# Nanobody variants against a Paenibacillus transporter

The target is a transporter from Paenibacillus, possibly a single domain of it.

Target sequence: MSYMYPTPHFGPPPGHPSPPHGHHLPPVFPPPHFEPPIPAHFVNPRAISHCLFRNTFVWLNNGNRFWFFPTSVGFATVSGFWWTGRFWLVFVLPLREIRSFTCF

Starting nanobody (both chains are numbered sequentially): QVKLEESGGGLVQAGRSLRLSCAASEHLDSLWLVGWFRQAPGKERESVAVIFVNFGTISYADSVKGRFTISRDNAKKTLYLQMNSLKPEDTAVYYCAATKPGNPDDFSWGQGTQVTVSS

A model of the two together, with the target as the first chain:
């Protein structure tokens, strides 16, 4: 299921990514080259749990915005990979810093 | 541009410990991120442990969780990596890296320090 967004990295096609047990690998491919529009409605940061293993564009309260690939959601944080523009970097993002997001 | 200088690498037996240091030319509190990366022969450079300064969060590669600890001494402008329970697969050149808030994706790199873990 890749007709609406880039095919991610490894594992089966969209719907059930299966990273190796005990390890999370970064996406194989870079994120999309576009920047999506910020959602017009309120987005609860904890809903990012619905974006696990999907390319997710994130807007932070501090004005930063970037492609992110979430792999787990903890009590107060979401973990995953941040796209630096050149590679995916392991990243832990506090949920309170998220203004909005949209995943593909 | 942040200048970074690593030290503390060497040859060490598996199961033992080693502590790396990275001296920075700027206060660590002024950075966006500061962290340790490594590159083993024939492999791509990977992140090991990174402090995201503005958020106060730390990320570790899964392969080092529970064994490695990143820390810093702001007064000395120094970043540390405590490496415990070293394994031969930890053998690599270890790099210190940093970025600034205005350009969080523009990495400054140290020269690297070799860590070799023997059986």
């Amino acid at each position: 299921m890749s007709y609406m967004y880039p095919t991610p990295h490894f594992g089966p096609p969209p719907g059930h990514p299966s990273p190796p047990h005990g390890h999370h690998l970064p996406p194989v491919f870079p994120p999309p080259h576009f920047e999506p529009p910020i959602p017009a409605h309120f987005v609860n940061p904890r809903a990012i749990s619905h974006c696990l293993f999907r390319n997710t564009f994130v807007w932070l309260n501090n004005g930063n915005r970037f492609w992110f690939f979430p792999t787990s959601v903890g009590f107060a944080t979401v973990s995953g990979f941040w796209w630096t523009g050149r590679f995916w970097l392991v990243f832990v993002l506090p949920l309170r810093e998220i203004r909005s997001f949209t995943c593909f | 541009q942040v200048k970074l200088e690593e030290s503390g690498g060497g040859l060490v037996q598996a199961g033992r410990s080693l502590r790396l240091s990275c001296a920075a030319s700027e206060h660590l509190d002024s950075l966006w991120l500061v962290g340790w990366f490594r590159q083993a022969p024939g492999k791509e450079r990977e992140s090991v442990a990174v402090i995201f300064v503005n958020f106060g969060t730390i990320s570790y590669a899964d392969s080092v969780k529970g064994r490695f600890t990143i820390s810093r001494d702001n007064a000395k402008k120094t970043l540390y990596l405590q490496m415990n329970s070293l394994k031969p697969e930890d053998t690599a050149v270890y790099y210190c890296a940093a970025t600034k808030p205005g350009n969080p994706d523009d990495f400054s790199w140290g020269q690297g320090t070799q860590v070799t873990v023997s059986s």

All structures and changes in binding described here are computed predictions, not measurements.

## p.Leu33Asp/p.Phe52Asn/p.Ile58Pro/p.Ser59Asp

This variant ranks far lower than the starting sequence and has no reliable pose. In the parent, Phe52 in CDR2 rests against target Leu89 and Phe91, and Ser59 hydrogen-bonds to the backbone of target Val90. The binder's Leu33 and Ile58 make only marginal contact. Placing polar groups against a hydrophobic strand is probably costly, although no edit can be singled out.

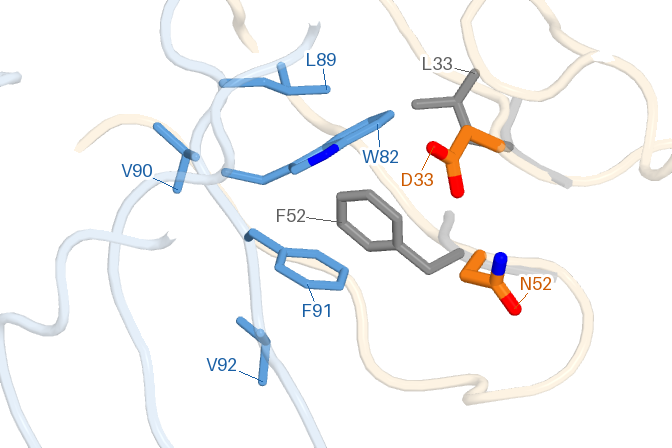
p.Leu33Asp and p.Phe52Asn overlaid on the parent pose near target Trp82 and Leu89 to Val92, with old side chains gray, new ones orange and target residues blue. These views use one predicted model apiece and draw its polar contacts as dashes; the description keeps to bonds found in a majority of the models.

## p.Leu33Val

Predicted binding is much weaker with this CDR1 edit, and no dependable complex emerges. The parent's Leu33 only grazes target Trp82 and Leu89, so its contacts do not explain so large a drop.

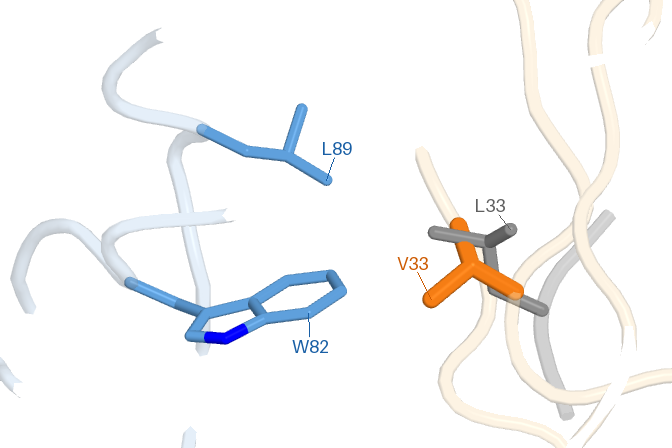
p.Leu33Val beside target Trp82 and Leu89.

## p.Asn54Arg

The variant ranks lower than the parent sequence. Asn54 in CDR2 has no stable target contact, and arginine merely brushes target Asn62 and Glu97, forming no salt bridge. Binder Phe52 gains packing on target Trp82, so the contacts offer no clear reason for the decline.

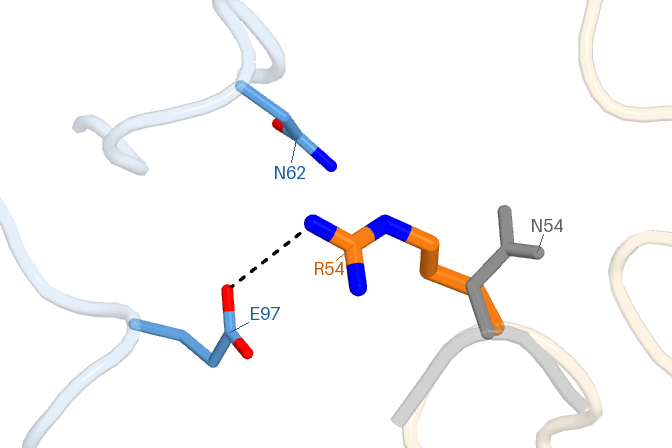
p.Asn54Arg with target Asn62 and Glu97.

## p.Asn103Arg

Predicted binding is essentially unchanged. Neither asparagine nor arginine at this CDR3 position keeps contact with the target, which fits the neutral result. The edit is not retained.

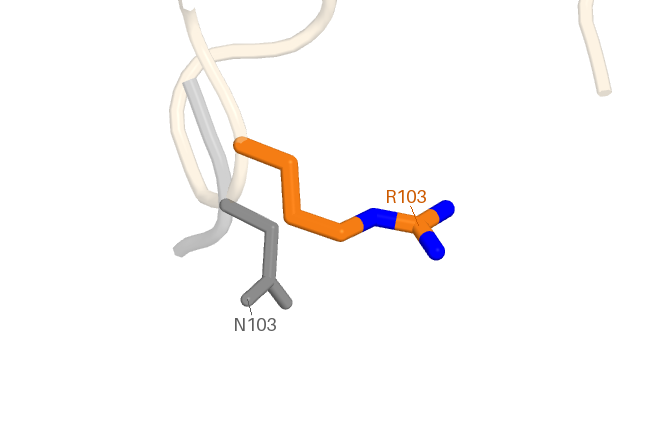
p.Asn103Arg, with no target residue near enough to be drawn.

## p.Phe55Tyr

The variant ranks far lower, and its pose cannot be assigned with confidence. The parent's Phe55, in CDR2, nestles among target Leu60, Phe91, Leu93, Pro94 and Glu97. This largely nonpolar site may lack room for an added hydroxyl, or a suitably placed partner for it.

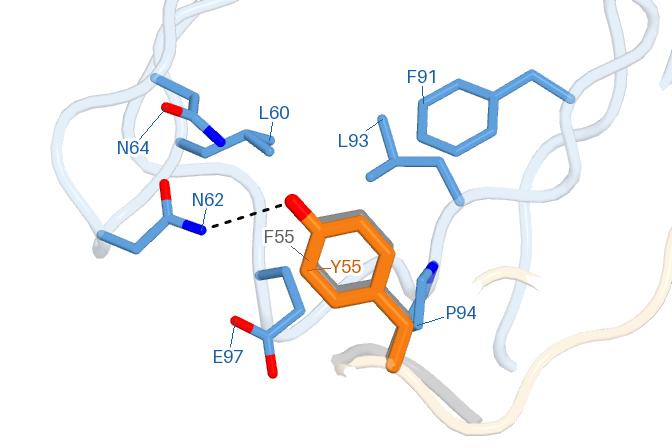
p.Phe55Tyr among target Leu60, Asn62, Asn64, Phe91, Leu93, Pro94 and Glu97.

## p.Leu33Val/p.Val53Pro/p.Asn103Arg/p.Asp105Thr

Predicted binding is stronger, and this variant becomes the parent sequence. In CDR3, Asp105 lies against target Thr84, whereas Thr105 also reaches target Trp82. An uncharged, methyl-bearing side chain plausibly suits that aromatic surface better. Binder Val33 skims target Trp82, while Pro53 and Arg103 have no lasting contacts.

Elsewhere, binder Trp32 gains packing on target Trp82, and binder Val50 on target Leu89. The hydrogen bond to the target's Val90 backbone passes from binder Ser59 to Ser47. No edit can be credited individually, and the presence of p.Leu33Val, so damaging alone, suggests that its effect depends on context.

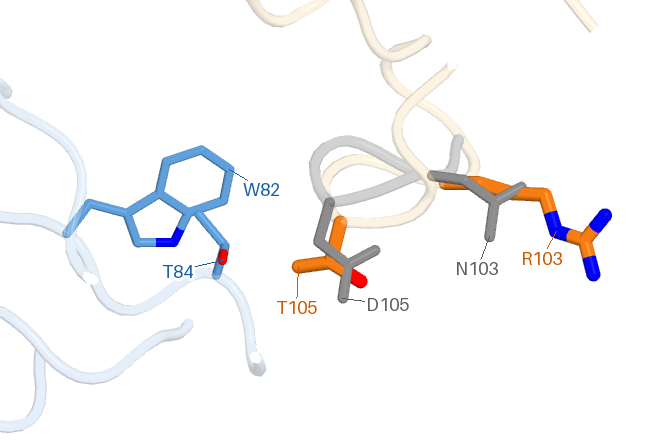
p.Asp105Thr and p.Asn103Arg with target Trp82 and Thr84.

## p.Thr57Ser

This CDR2 variant ranks lower than the new parent. Serine preserves the hydrogen bond to the backbone of target Val92 but loses threonine's packing on target Val92 and Pro94. Binder Val50 and Phe52 also stop packing on target Leu89, and Ser47 loses its backbone bond. The threonine methyl group thus appears to help seat the loop.

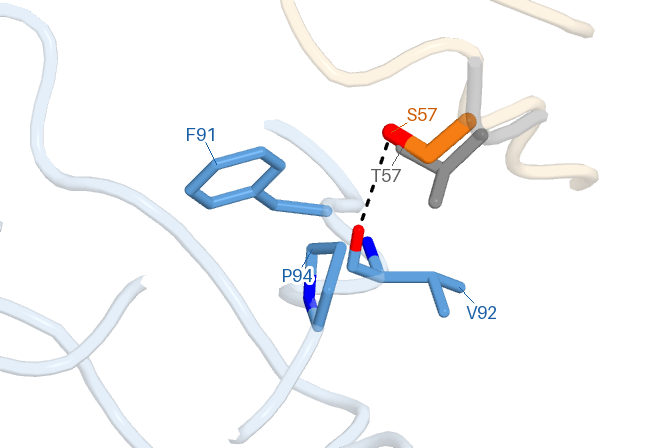
p.Thr57Ser beside target Phe91, Val92 and Pro94.

## p.Phe52Tyr

The variant ranks higher and is carried forward as the parent sequence. Binder Phe52 packs against target Trp82, Leu89 and Phe91. Tyrosine keeps the contacts with Trp82 and Phe91, exchanges Leu89 for Val90, and hydrogen-bonds to both Trp82 and the Val90 backbone.

These bonds seem to outweigh the loss of binder Ser47's bond to target Val90 and of some packing by binder Val50 and Ser59. Unlike at position 55, the added hydroxyl has modelled partners here.

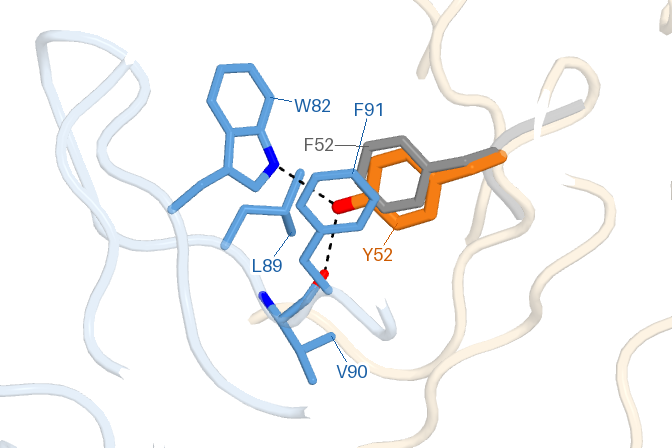
p.Phe52Tyr with target Trp82, Leu89, Val90 and Phe91.

## p.Tyr52Arg/p.Thr57Gln/p.Ser59Arg/p.Thr105Ser

Predicted binding is far weaker, with no credible pose. The edits remove the binder's Tyr52 ring and Thr105 methyl group. They also replace Thr57 and Ser59, both hydrogen-bonded to the target's Val92 backbone in the parent. Long, polar side chains probably fit poorly along this closely approached strand.

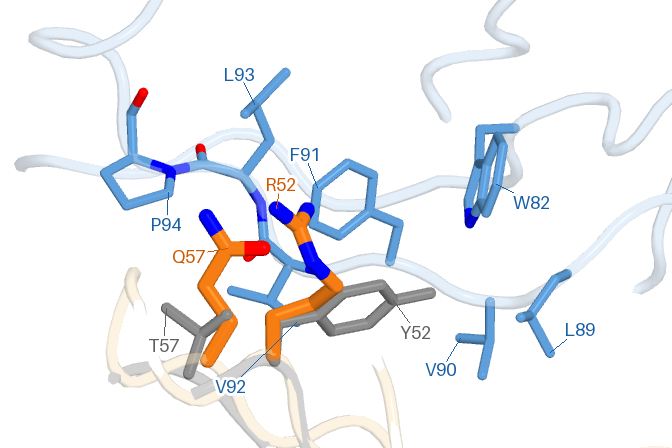
p.Tyr52Arg and p.Thr57Gln superposed on the parent pose, with target Trp82 and Leu89 to Pro94.

## p.Phe55Leu/p.Thr57Asp/p.Ser59Gly/p.Phe107Gln

This combination ranks lower and adopts a different pose. The parent's Phe107, in CDR3, covers target Thr84, Phe87 and Leu89, but Gln107 lies against target Val28. Binder Leu55 meets target Pro32, Asp57 contacts target Pro32 to Phe34 and bonds to the His33 backbone, and Gly59 scarcely reaches His33. Losing both phenylalanines and the strand-binding hydroxyls may release the nanobody from its original site.

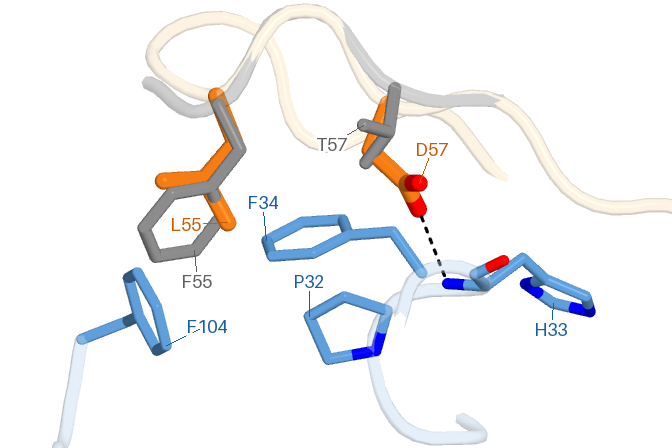
p.Phe55Leu and p.Thr57Asp, with the parent laid onto the new pose near target Pro32, His33, Phe34 and Phe104.

## p.Tyr52Leu/p.Phe55Ile/p.Ser59Thr/p.Thr105Lys

The variant ranks far below the parent sequence and yields no trustworthy pose. Aliphatic residues at binder positions 52 and 55 stay hydrophobic, but lack the flat rings that meet target Phe91 and the hydroxyl that bonds to target Trp82. Hydrophobicity alone may be insufficient, though the edits at 59 and 105 could also contribute.

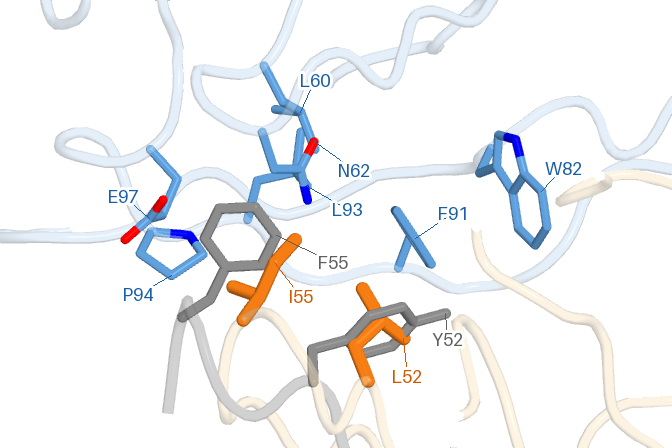
p.Phe55Ile and p.Tyr52Leu with target Leu60, Asn62, Trp82, Phe91, Leu93, Pro94 and Glu97.

## p.Tyr52Ile/p.Thr57Ile/p.Ser59Asp/p.Phe107Leu

Much weaker binding is predicted, and the placement of the nanobody is uncertain. Isoleucine cannot supply the side-chain hydrogen bonds of binder Tyr52 or Thr57. Asp59 would bring charge close to target Val90, and Leu107 offers target Phe87 no aromatic partner. Any of these could account for the drop.

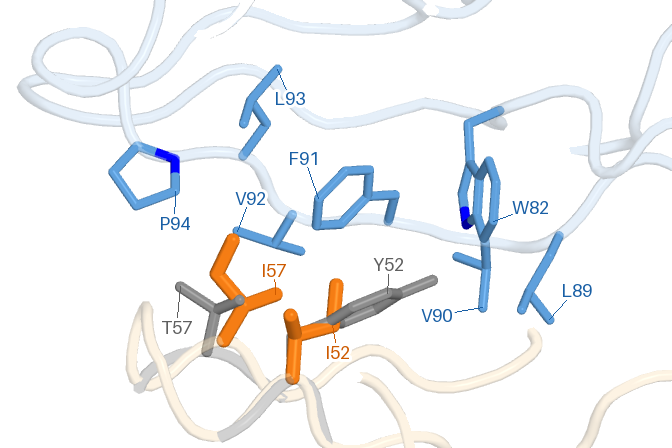
p.Tyr52Ile and p.Thr57Ile overlaid on the parent pose, with target Trp82 and Leu89 to Pro94.

## p.Ser59Trp

Predicted binding is weaker than the parent's. Tryptophan in CDR2 lies across target Val90 and Val92 but gives up serine's hydrogen bond to the Val92 backbone. Binder Val50 gains contact with target Val90, while framework Phe37 loses target Phe87. The added bulk apparently fails to compensate and may disturb neighboring packing.

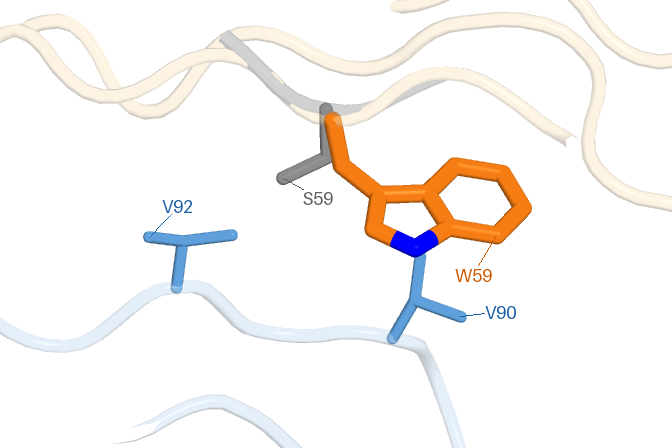
p.Ser59Trp near target Val90 and Val92, with the parent laid onto the new pose.

## p.Tyr52Lys/p.Phe55Leu/p.Ile58Phe/p.Thr105Ser

The variant ranks much lower. Of tyrosine's contacts, binder Lys52 keeps only target Phe91, and Leu55 retains target Leu60 and Pro94 but not Phe91 or Glu97. Binder Phe58, like isoleucine, hardly engages target Val92. Ser105 trades its packing for a hydrogen bond to the target's Thr84 backbone. New contacts from binder Val33 and Ser47 seem unable to offset the lost aromatic surface.

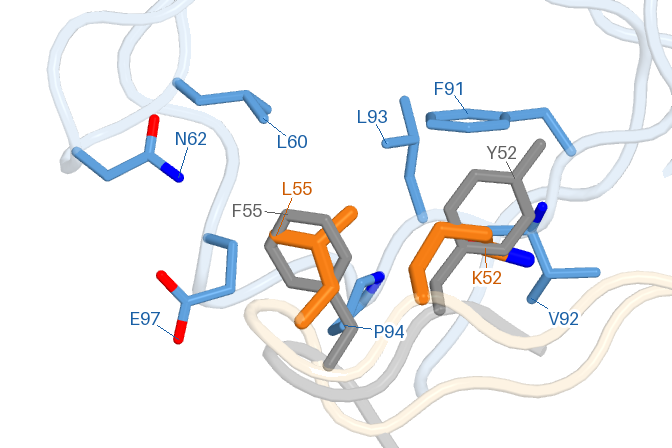
p.Phe55Leu and p.Tyr52Lys with target Leu60, Asn62, Phe91 to Pro94 and Glu97.

## p.Tyr52Arg/p.Phe55Thr/p.Pro101Leu/p.Pro104Arg

Predicted binding is far weaker, and the pose shifts. Binder Arg52 packs on target Phe91 and forms a salt bridge with target Glu97, but tyrosine's hydrogen bonds disappear. Binder Thr55 only brushes Glu97, and Thr57 loses its bond to target Val92 and its packing on Pro94. In CDR3, Leu101 makes no stable contact and Arg104 grazes target Thr84. The salt bridge and added packing by binder Val33 and Ser47 appear to be poor compensation.

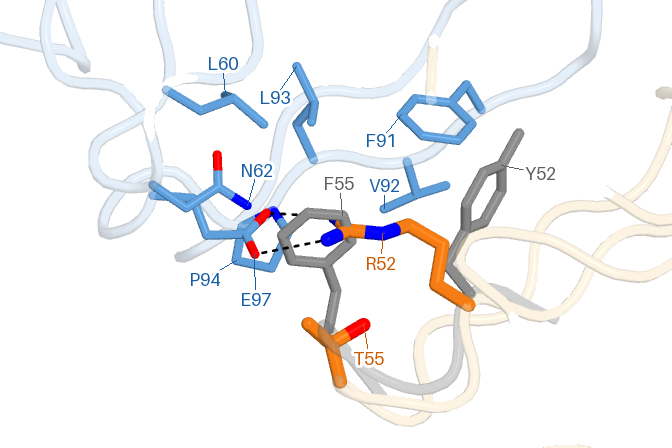
p.Tyr52Arg and p.Phe55Thr with target Leu60, Asn62, Phe91 to Pro94 and Glu97.

## p.Trp32Phe/p.Val50Leu/p.Tyr52Val/p.Thr57Tyr

This variant ranks far lower, without a well-defined pose. The edits shrink the binder's Trp32, which contacts target Asn64 and Trp82, and enlarge the lightly engaged Val50. They also remove the Tyr52 ring and put a bulky residue where Thr57 meets the target backbone. Both lost packing and crowding are plausible causes.

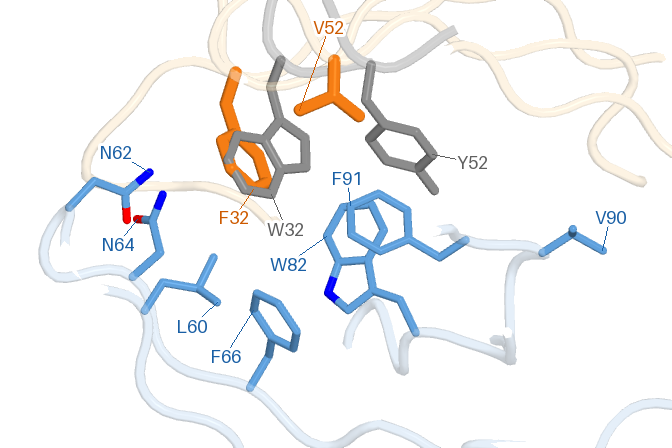
p.Trp32Phe and p.Tyr52Val with target Leu60, Asn62, Asn64, Phe66, Trp82, Val90 and Phe91.

## p.Val50Pro/p.Phe55Leu/p.Thr57Ile/p.Phe107Gly

Predicted binding is much weaker, and the nanobody docks differently. Binder Pro50 meets target Phe29, Leu55 contacts target Pro32, Phe34 and Phe104, Ile57 rests on Phe34, and Gly107 skims target Val28. As in the earlier variant that replaces Phe55, Thr57 and Phe107 together, the binder moves to the target's proline-rich segment. This suggests that these residues jointly help hold the original pose.

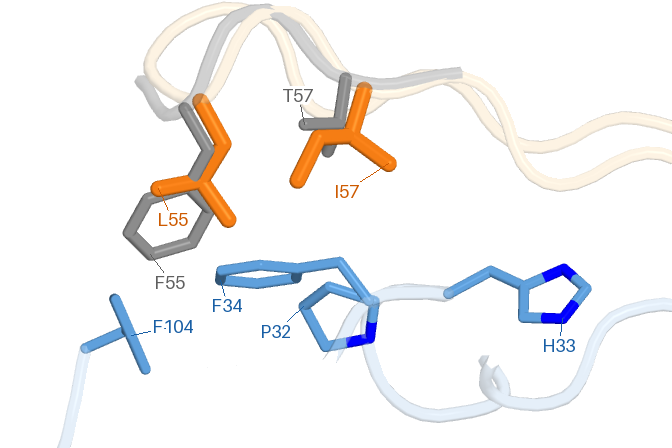
p.Phe55Leu and p.Thr57Ile, with the parent laid onto the new pose near target Pro32, His33, Phe34 and Phe104.

## Final design: p.Leu33Val/p.Phe52Tyr/p.Val53Pro/p.Asn103Arg/p.Asp105Thr

The best design overall ranks far higher than the starting nanobody, and its interface is predicted with confidence.

Final sequence: QVKLEESGGGLVQAGRSLRLSCAASEHLDSLWVVGWFRQAPGKERESVAVIYPNFGTISYADSVKGRFTISRDNAKKTLYLQMNSLKPEDTAVYYCAATKPGRPTDFSWGQGTQVTVSS

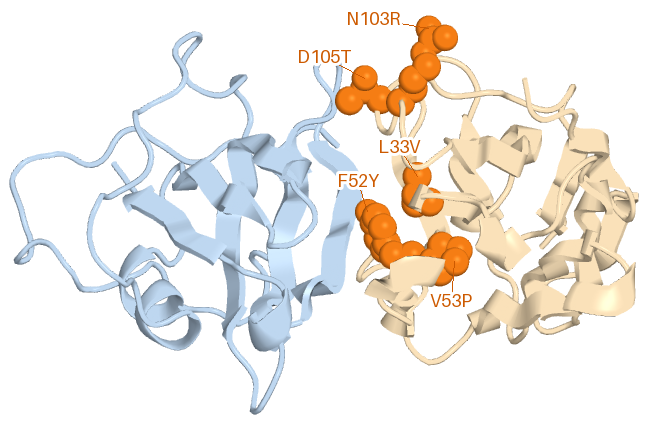
The final complex, with the target pale blue, the binder pale orange and side chains that differ from the start shown as orange spheres.

## What the predictions favor

The predictions favor a binder that covers the target's hydrophobic Leu89 to Val92 strand and neighboring Trp82 while hydrogen-bonding to the strand's backbone. CDR2 carries much of this interface. Position 52 prefers tyrosine, which combines ring packing with bonds to target Trp82 and Val90. Position 55 prefers phenylalanine against target Leu60, Phe91 and Pro94. Small hydroxyl-bearing residues suit the Val92 backbone: threonine at 57, where the methyl also packs, and serine at 59.

Around this core, binder Trp32 and Thr105 meet target Trp82, Phe37 and Phe107 cover target Phe87 and Leu89, and Asp62 bonds to target His24. These positions are not tested individually, so their preferences are less certain.

The edits to avoid are a hydroxyl on the ring at 55, loss of the methyl at 57, tryptophan at 59, arginine at 54, and valine at 33 without its accompanying edits. Every combination that removes the aromatic ring at 52 or 55 also ranks lower, even when it gains a salt bridge.